Side-chain choices for a nanobody against a bacterial ADP-ribosyltransferase

An arginine projects from a helix on the target, with a glutamate one turn away and nonpolar side chains close by. This mixed surface belongs to an NAD(+)--protein-arginine ADP-ribosyltransferase from Vibrionaceae, and the binder is a 112-residue nanobody.

Target sequence: MISVLGRFEFEKCAEFLNLDIYNTNDQIQNYKIAIMNYTSRRYRDVNAGIRFGETHEKHIRAATLLTEALLWLPIYNNDYVVRYSDLNPEYEEKIRIPGEEITEPGFTSTSADPNFELDVPRNYKLIIKHCSGRYIADYSEHPHEQEVLIRAGATFIVESFDEETQTAYLTEKEKDSPDSENSHVDINNLTQENIIADNAEALIGGEV

Starting nanobody: EVQLVESGGGLVQAGGSLRLSCVASGIIFDNKMYAWYRQPPGNERDWVATIIRSKTVYADSVKGRFTVSRDNAKNTLYLQMNSLEPEDTATYYCWDIYSLLWGQGTLVTVSS

Folding the sequences together gives this model.
Amino acid sequence: MISVLGRFEFEKCAEFLNLDIYNTNDQIQNYKIAIMNYTSRRYRDVNAGIRFGETHEKHIRAATLLTEALLWLPIYNNDYVVRYSDLNPEYEEKIRIPGEEITEPGFTSTSADPNFELDVPRNYKLIIKHCSGRYIADYSEHPHEQEVLIRAGATFIVESFDEETQTAYLTEKEKDSPDSENSHVDINNLTQENIIADNAEALIGGEV
Amino acid sequence: EVQLVESGGGLVQAGGSLRLSCVASGIIFDNKMYAWYRQPPGNERDWVATIIRSKTVYADSVKGRFTVSRDNAKNTLYLQMNSLEPEDTATYYCWDIYSLLWGQGTLVTVSS
């Protein structure tokens, strides 16, 4: 775990989660720490590593582990989640066109709370019918956000856009995989059966 | 849909080298995360390496000995394994990290 995050970040996360750093051979504890690391402002670095590949290797390792952690968690059982985002100009254009597809290489942070609003306003509200989101608030530095984290590399289909409310209605595209029905959240079955410029945060995956 | 098929495993002496291949039925894109995992006999699956774009990342146990590469023209990922040790004996799997699809794997046996 220290080799994935670095000593400082490992100890910070473990302390916040009240984990025994000397008894952390448990892979489930590693998953909890990976989630805490992501939510503790490392989401920019983790997502930058995925989107651009020009970040410290520890963040790519953290992204790999975070993916495993999400698979360990059950899919969030409500259909709709909310995200506020400024979006980059390319995605601004696309969200206005029903049927367009947007693929986010990074993870997508959302909230289970339909009334959740950020302290800092964003230009757009995204209402997403998800299929892969996992509720992570129990392991988050910011549990009040009621965060639902959508897997890296998700594709969103634009259903509609409301110009009056600046609200995009999106559906997460299901993976078209012959084994997706046999792929379970059970970790044992995986075997077989600044620093980014503010402009870079205009990608669909920006979160405060 | 992309299917990944591993090959190139076999029996090798300690200190030897082996190159594994992972052939995709579709296009391997630079913006996807791909990984190599291995499962030693009687043990759980261990992460070996991840590749995304031009960046490759390795588990500490293989760093400096193993190299991941891709050939997009051939839709193929490679794992070059050098200085093999008996502890490297495992079934090796490639994986599209966004997919839960695993191949059958390819067995590597390193004899002392």

All structures and outcomes here come from computation rather than measurement. Residues are numbered sequentially along each chain, without an antibody numbering scheme. Every substitution is in the binder, and each step is built on and compared with the best design so far.

1. Applied to this binder, V57->E is predicted to be detrimental to binding. The valine, in CDR2, rests against target E57, I60 and the helix arginine, R61, whereas the variant cannot be placed reliably. A glutamate could in principle pair with that arginine, but it is longer than valine and may also be repelled by target E57. The valine stays.

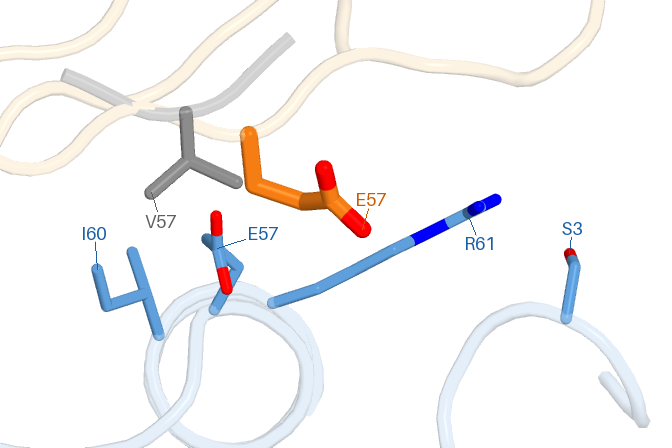
Binder V57->E, with the old side chain in gray, the new one in orange, and target S3, E57, I60 and R61 in blue. Here and below, any dashes link polar atoms that lie close in one sampled model; the text counts only contacts that most of the models share.

2. According to the prediction, L100->K makes the binder far worse at holding the target. This CDR3 leucine meets target L71, and with lysine no dependable binding arrangement emerges. Putting a charge into a leucine-to-leucine contact is the likely cost, and the substitution is dropped.

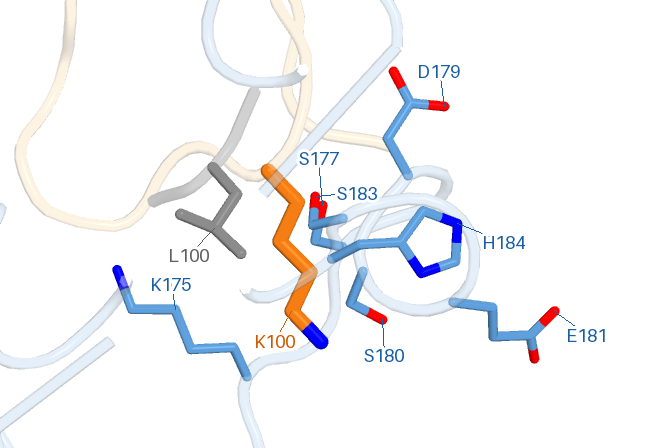
Binder L100->K overlaid on the earlier pose, near target K175, S177, D179 and S183.

3. The M33->W variant is expected to gain affinity for the target. In CDR1, methionine contacts target A63, while tryptophan also reaches I50, T64, F107 and A152. The broad ring plausibly fills this largely nonpolar patch better. Elsewhere, binder Y37 gains contact with target I187, although binder Y98 loses a backbone hydrogen bond to target K175 and binder K63 approaches the like-charged target R61. W33 is carried forward.

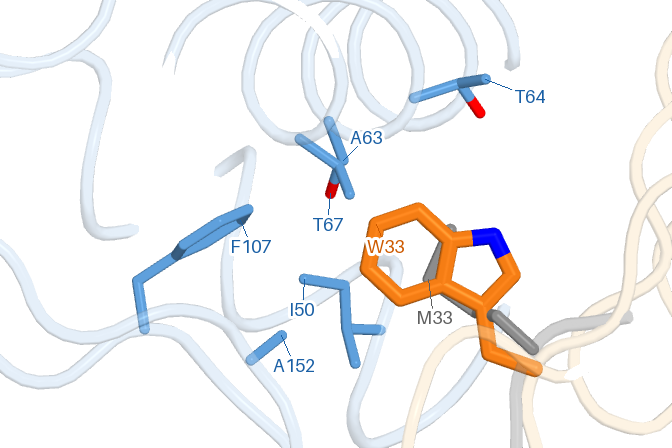
Binder M33->W among target I50, A63, T64, F107 and A152.

4. Predicted binding strength for F29->L/L100->D is lower than for the best design so far. CDR1 position 29 makes no lasting target contact with either side chain. At position 100, aspartate still meets target L71 but trades contact with R151 for a salt bridge to K175. The binder shifts, and its Y37 and W102 leave target I187. The salt bridge may be a poor exchange for nonpolar packing, though an indirect effect of F29->L is possible. Neither is kept.

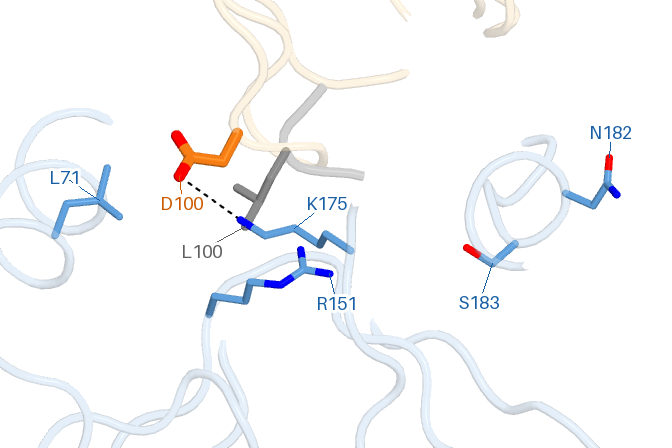
Binder L100->D beside target L71, R151 and K175.

5. Against the target, V57->S/Y58->M makes for a better binder in the prediction. Serine preserves the contacts with target E57 and I60 and forms a hydrogen bond to R61. Its CDR2 neighbor at position 58 bonds to the same arginine through the backbone both before and after, and binder T50 gains contact with target I60. A small polar residue seems to suit this spot, but the two effects cannot be separated. Both substitutions are carried forward.

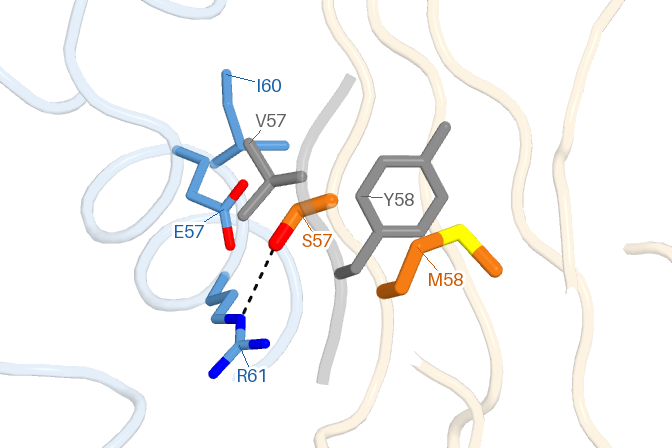
Binder V57->S/Y58->M facing target E57, I60 and R61.

6. Applied to this binder, W33->M is predicted to weaken binding. Methionine retains target A63 but gives up I50, T64, F107 and A152. This mirrors step 3 and supports the inference that the ring's wider coverage helps in this setting. W33 stays.

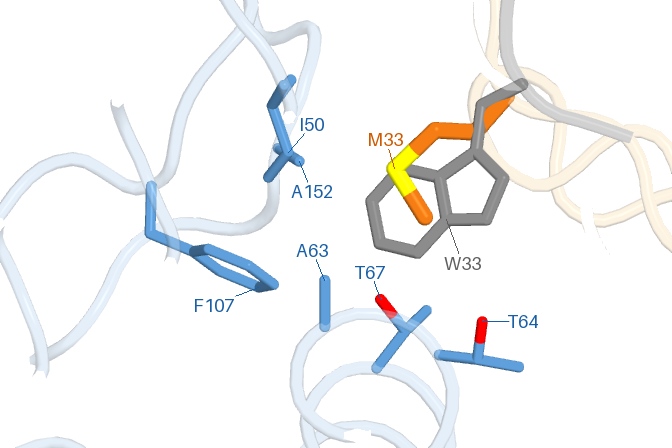
Binder W33->M with target I50, A63, T64, F107 and A152.

7. According to the prediction, I52->M/L101->R leaves the binder much worse at holding the target. Beforehand, I52 in CDR2 nestles against target I50 and I60, and L101 in CDR3 only grazes target S177. The variant's placement is too uncertain to assign contacts. Losing the fit of the branched isoleucine is one possible cause, but the arginine could also be responsible. Both are discarded.

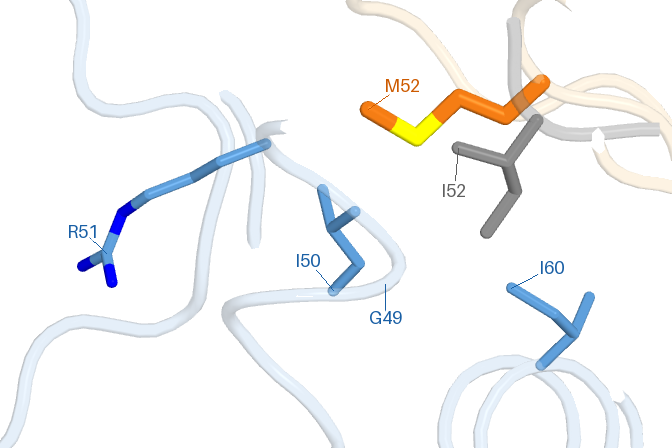
Binder I52->M overlaid on the earlier pose, beside target G49, I50, R51 and I60.

8. The K55->R/L101->Y variant is expected to lose a great deal of affinity. In CDR2, arginine keeps the lysine's contacts with target G53 and I60 and adds a hydrogen bond to the G53 backbone. The tyrosine bonds to the backbone of target D176 and lies against S177 and P178. Binder L100 does lose target R151 and N182, but the contacts do not explain so large a decline. The pair is dropped.

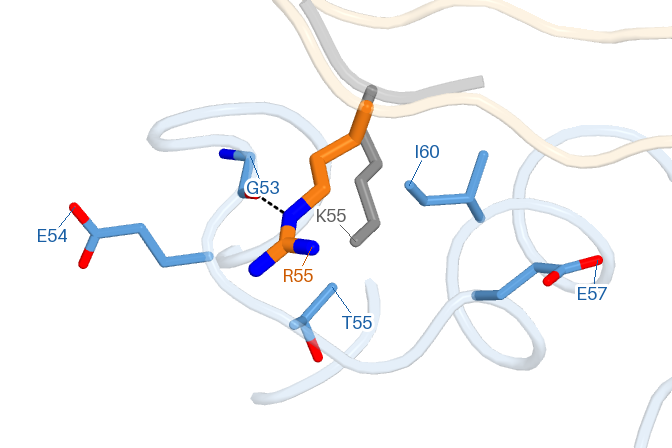
Binder K55->R near target G53, T55, E57 and I60.

9. Computed binding strength for S57->R is far lower than for the best design so far. Serine fits against target E57, I60 and R61, while the arginine variant finds no convincing placement. Repulsion from target R61 may contribute, but since glutamate also fares poorly here, limited room is the simpler inference. S57 stays.

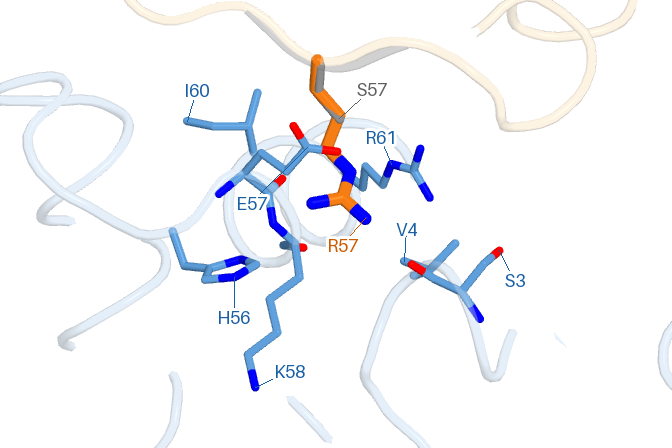
Binder S57->R overlaid on the earlier pose, with target E57, K58, I60 and R61.

10. Against the target, S57->H/L100->T is predicted to make a much worse binder. Histidine adds bulk beside the target helix, and threonine shortens a side chain that reaches target L71, R151, D179 and N182. The modelled complex is unreliable, and either change could account for the loss. Neither is kept.

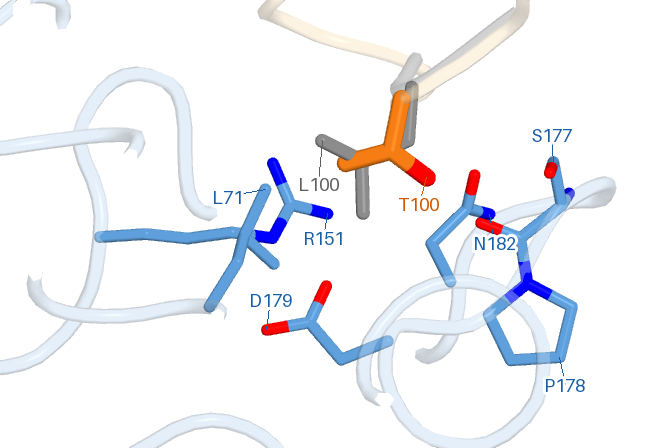
Binder L100->T overlaid on the earlier pose, near target L71, R151, D179 and N182.

11. Applied to this binder, S57->W/A59->Q is predicted to be severely detrimental. A59, in CDR2, only brushes target R61, whereas S57 hydrogen-bonds to it. With both enlarged, the binder has no well-defined position on the target. The result fits crowding at position 57, although the glutamine may share the blame. Both are set aside.

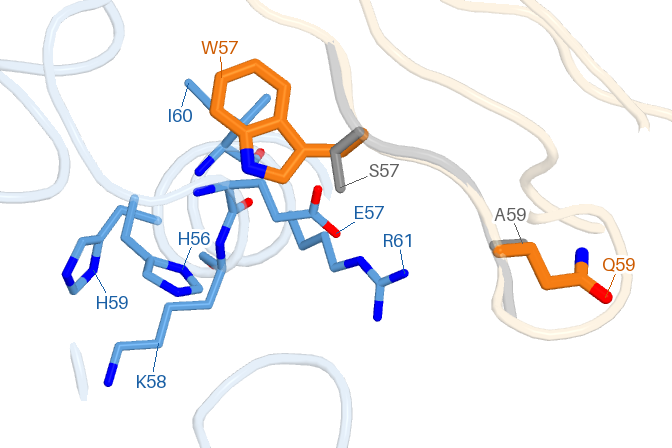
Binder S57->W/A59->Q overlaid on the earlier pose, alongside target H56 through R61.

12. According to the prediction, K55->G makes the binder better at holding the target. Lysine lies against target G53 and I60, while glycine scarcely reaches I60, and binder R53 now meets target G53. Binder W33 loses target T64, and binder S57 and M58 lose their hydrogen bonds to target R61, so the contacts do not account for the gain. Glycine may let the CDR2 turn adopt a more comfortable shape. G55 is carried forward.

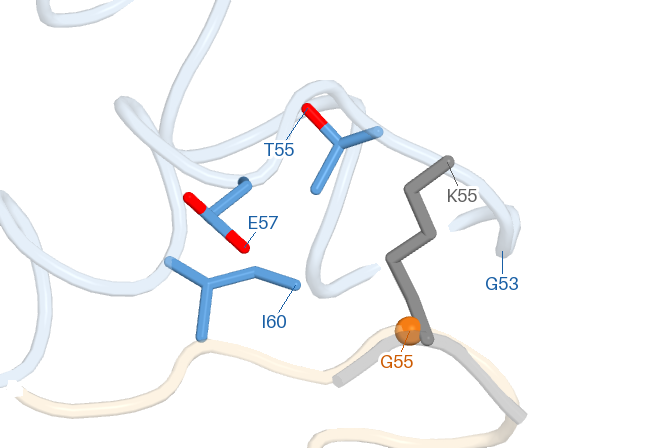
Binder K55->G beside target G53, T55, E57 and I60.

13. The S99->K/L100->H variant is expected to lose affinity. In CDR3, serine lightly touches target K175 and S177, and the lysine finds no steady partner. Histidine keeps target L71 and adds K175, but lacks the leucine's contacts with R151, D179 and N182. Binder I97 also leaves target T67. This is consistent with a preference for leucine at position 100, though the pair does not isolate it. Both are dropped.

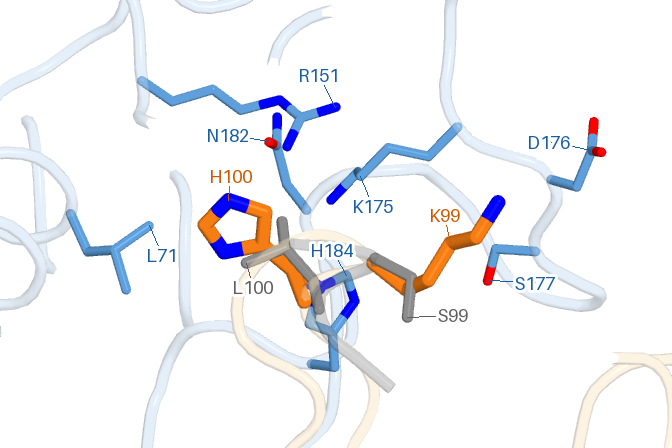
Binder S99->K/L100->H with target L71, R151, K175 and S177.

14. Modelled binding strength for W33->M/L100->D is far below that of the best design so far. Methionine holds target I50 and A63 but loses F107 and A152. Aspartate again forms a salt bridge to target K175, giving up R151, D179 and N182, and the binder shifts. Reduced packing in both CDR1 and CDR3 may explain the size of the loss. The variant is discarded.

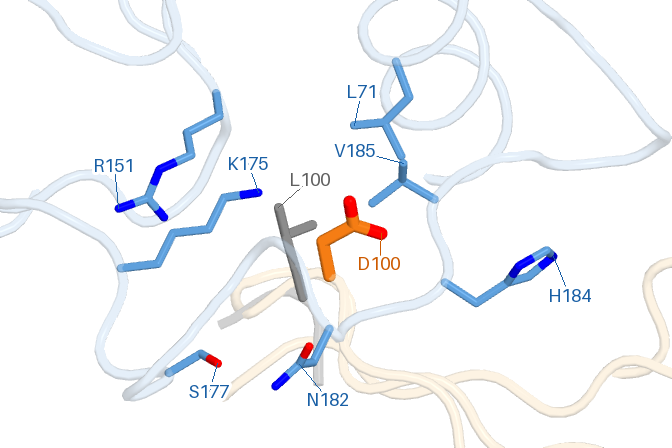
Binder L100->D near target L71, R151, K175 and N182.

15. Against the target, W33->M/R53->D makes for a better predicted binder. Methionine only skims target I50, A63 and A152, where tryptophan fits closely. In CDR2, arginine's contacts with target F52 and G53 give way to aspartate's light touch on I50 and G53. Meanwhile, binder K32 gains a hydrogen bond to the backbone of target I50 and a contact with P105. Since W33->M alone is unfavorable in step 6, the pair may work by letting K32 settle onto the target, but R53->D is never tested alone. Both are kept.

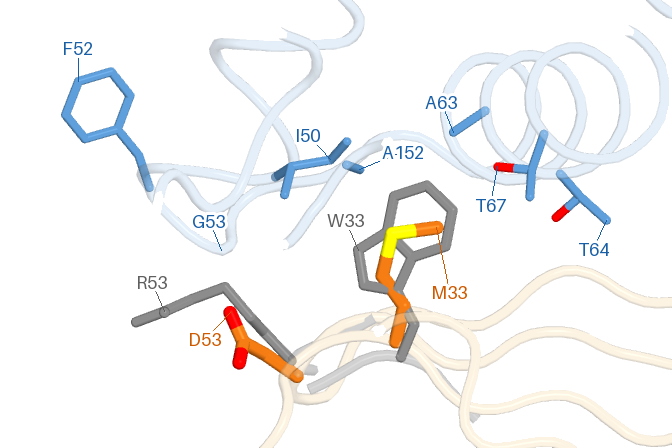
Binder W33->M/R53->D among target I50, F52, G53, A63 and A152.

The best design overall comes from step 15. It differs from the start by R53->D/K55->G/V57->S/Y58->M and is predicted to bind far better, with a confidently modelled interface.

Final nanobody: EVQLVESGGGLVQAGGSLRLSCVASGIIFDNKMYAWYRQPPGNERDWVATIIDSGTSMADSVKGRFTVSRDNAKNTLYLQMNSLEPEDTATYYCWDIYSLLWGQGTLVTVSS

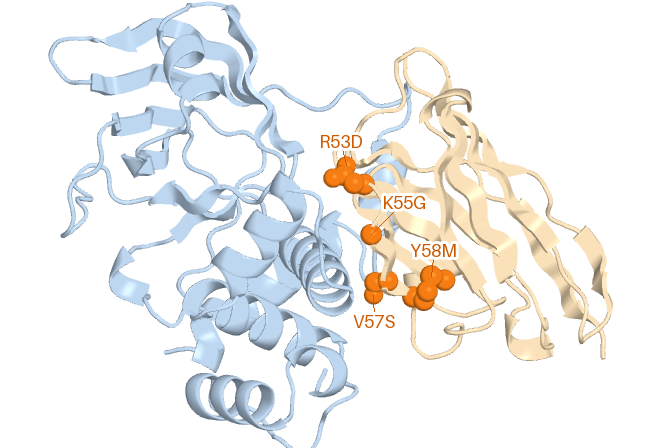
The whole final complex, with the target in pale blue, the binder in pale orange and the side chains that differ from the start as orange spheres.

The predictions favor a binder that covers the target's helices with nonpolar side chains. Binder I52 meets target I50 and I60, and binder W47 lies on target R61 and T64. Binder W95, I97, L100 and W102 together cover target T67, L71 and I187. Polar partners complete the interface: binder D60 and K63 form salt bridges with target R61 and E57, respectively, binder Y37 and T50 hydrogen-bond to target E68 and T64, and binder K32 and Y98 bond to the target backbone at I50 and P105.

Among the binder positions varied, the predictions favor a small residue at 57 (serine, alongside M58), glycine at 55 and leucine at 100. Position 33 depends on context: tryptophan is preferred with R53, yet methionine with D53 does better still. They disfavor bulky or charged residues at 57 and charged or polar replacements at 100. Changes to I52 and L101 also merit caution, although these are tested only in pairs.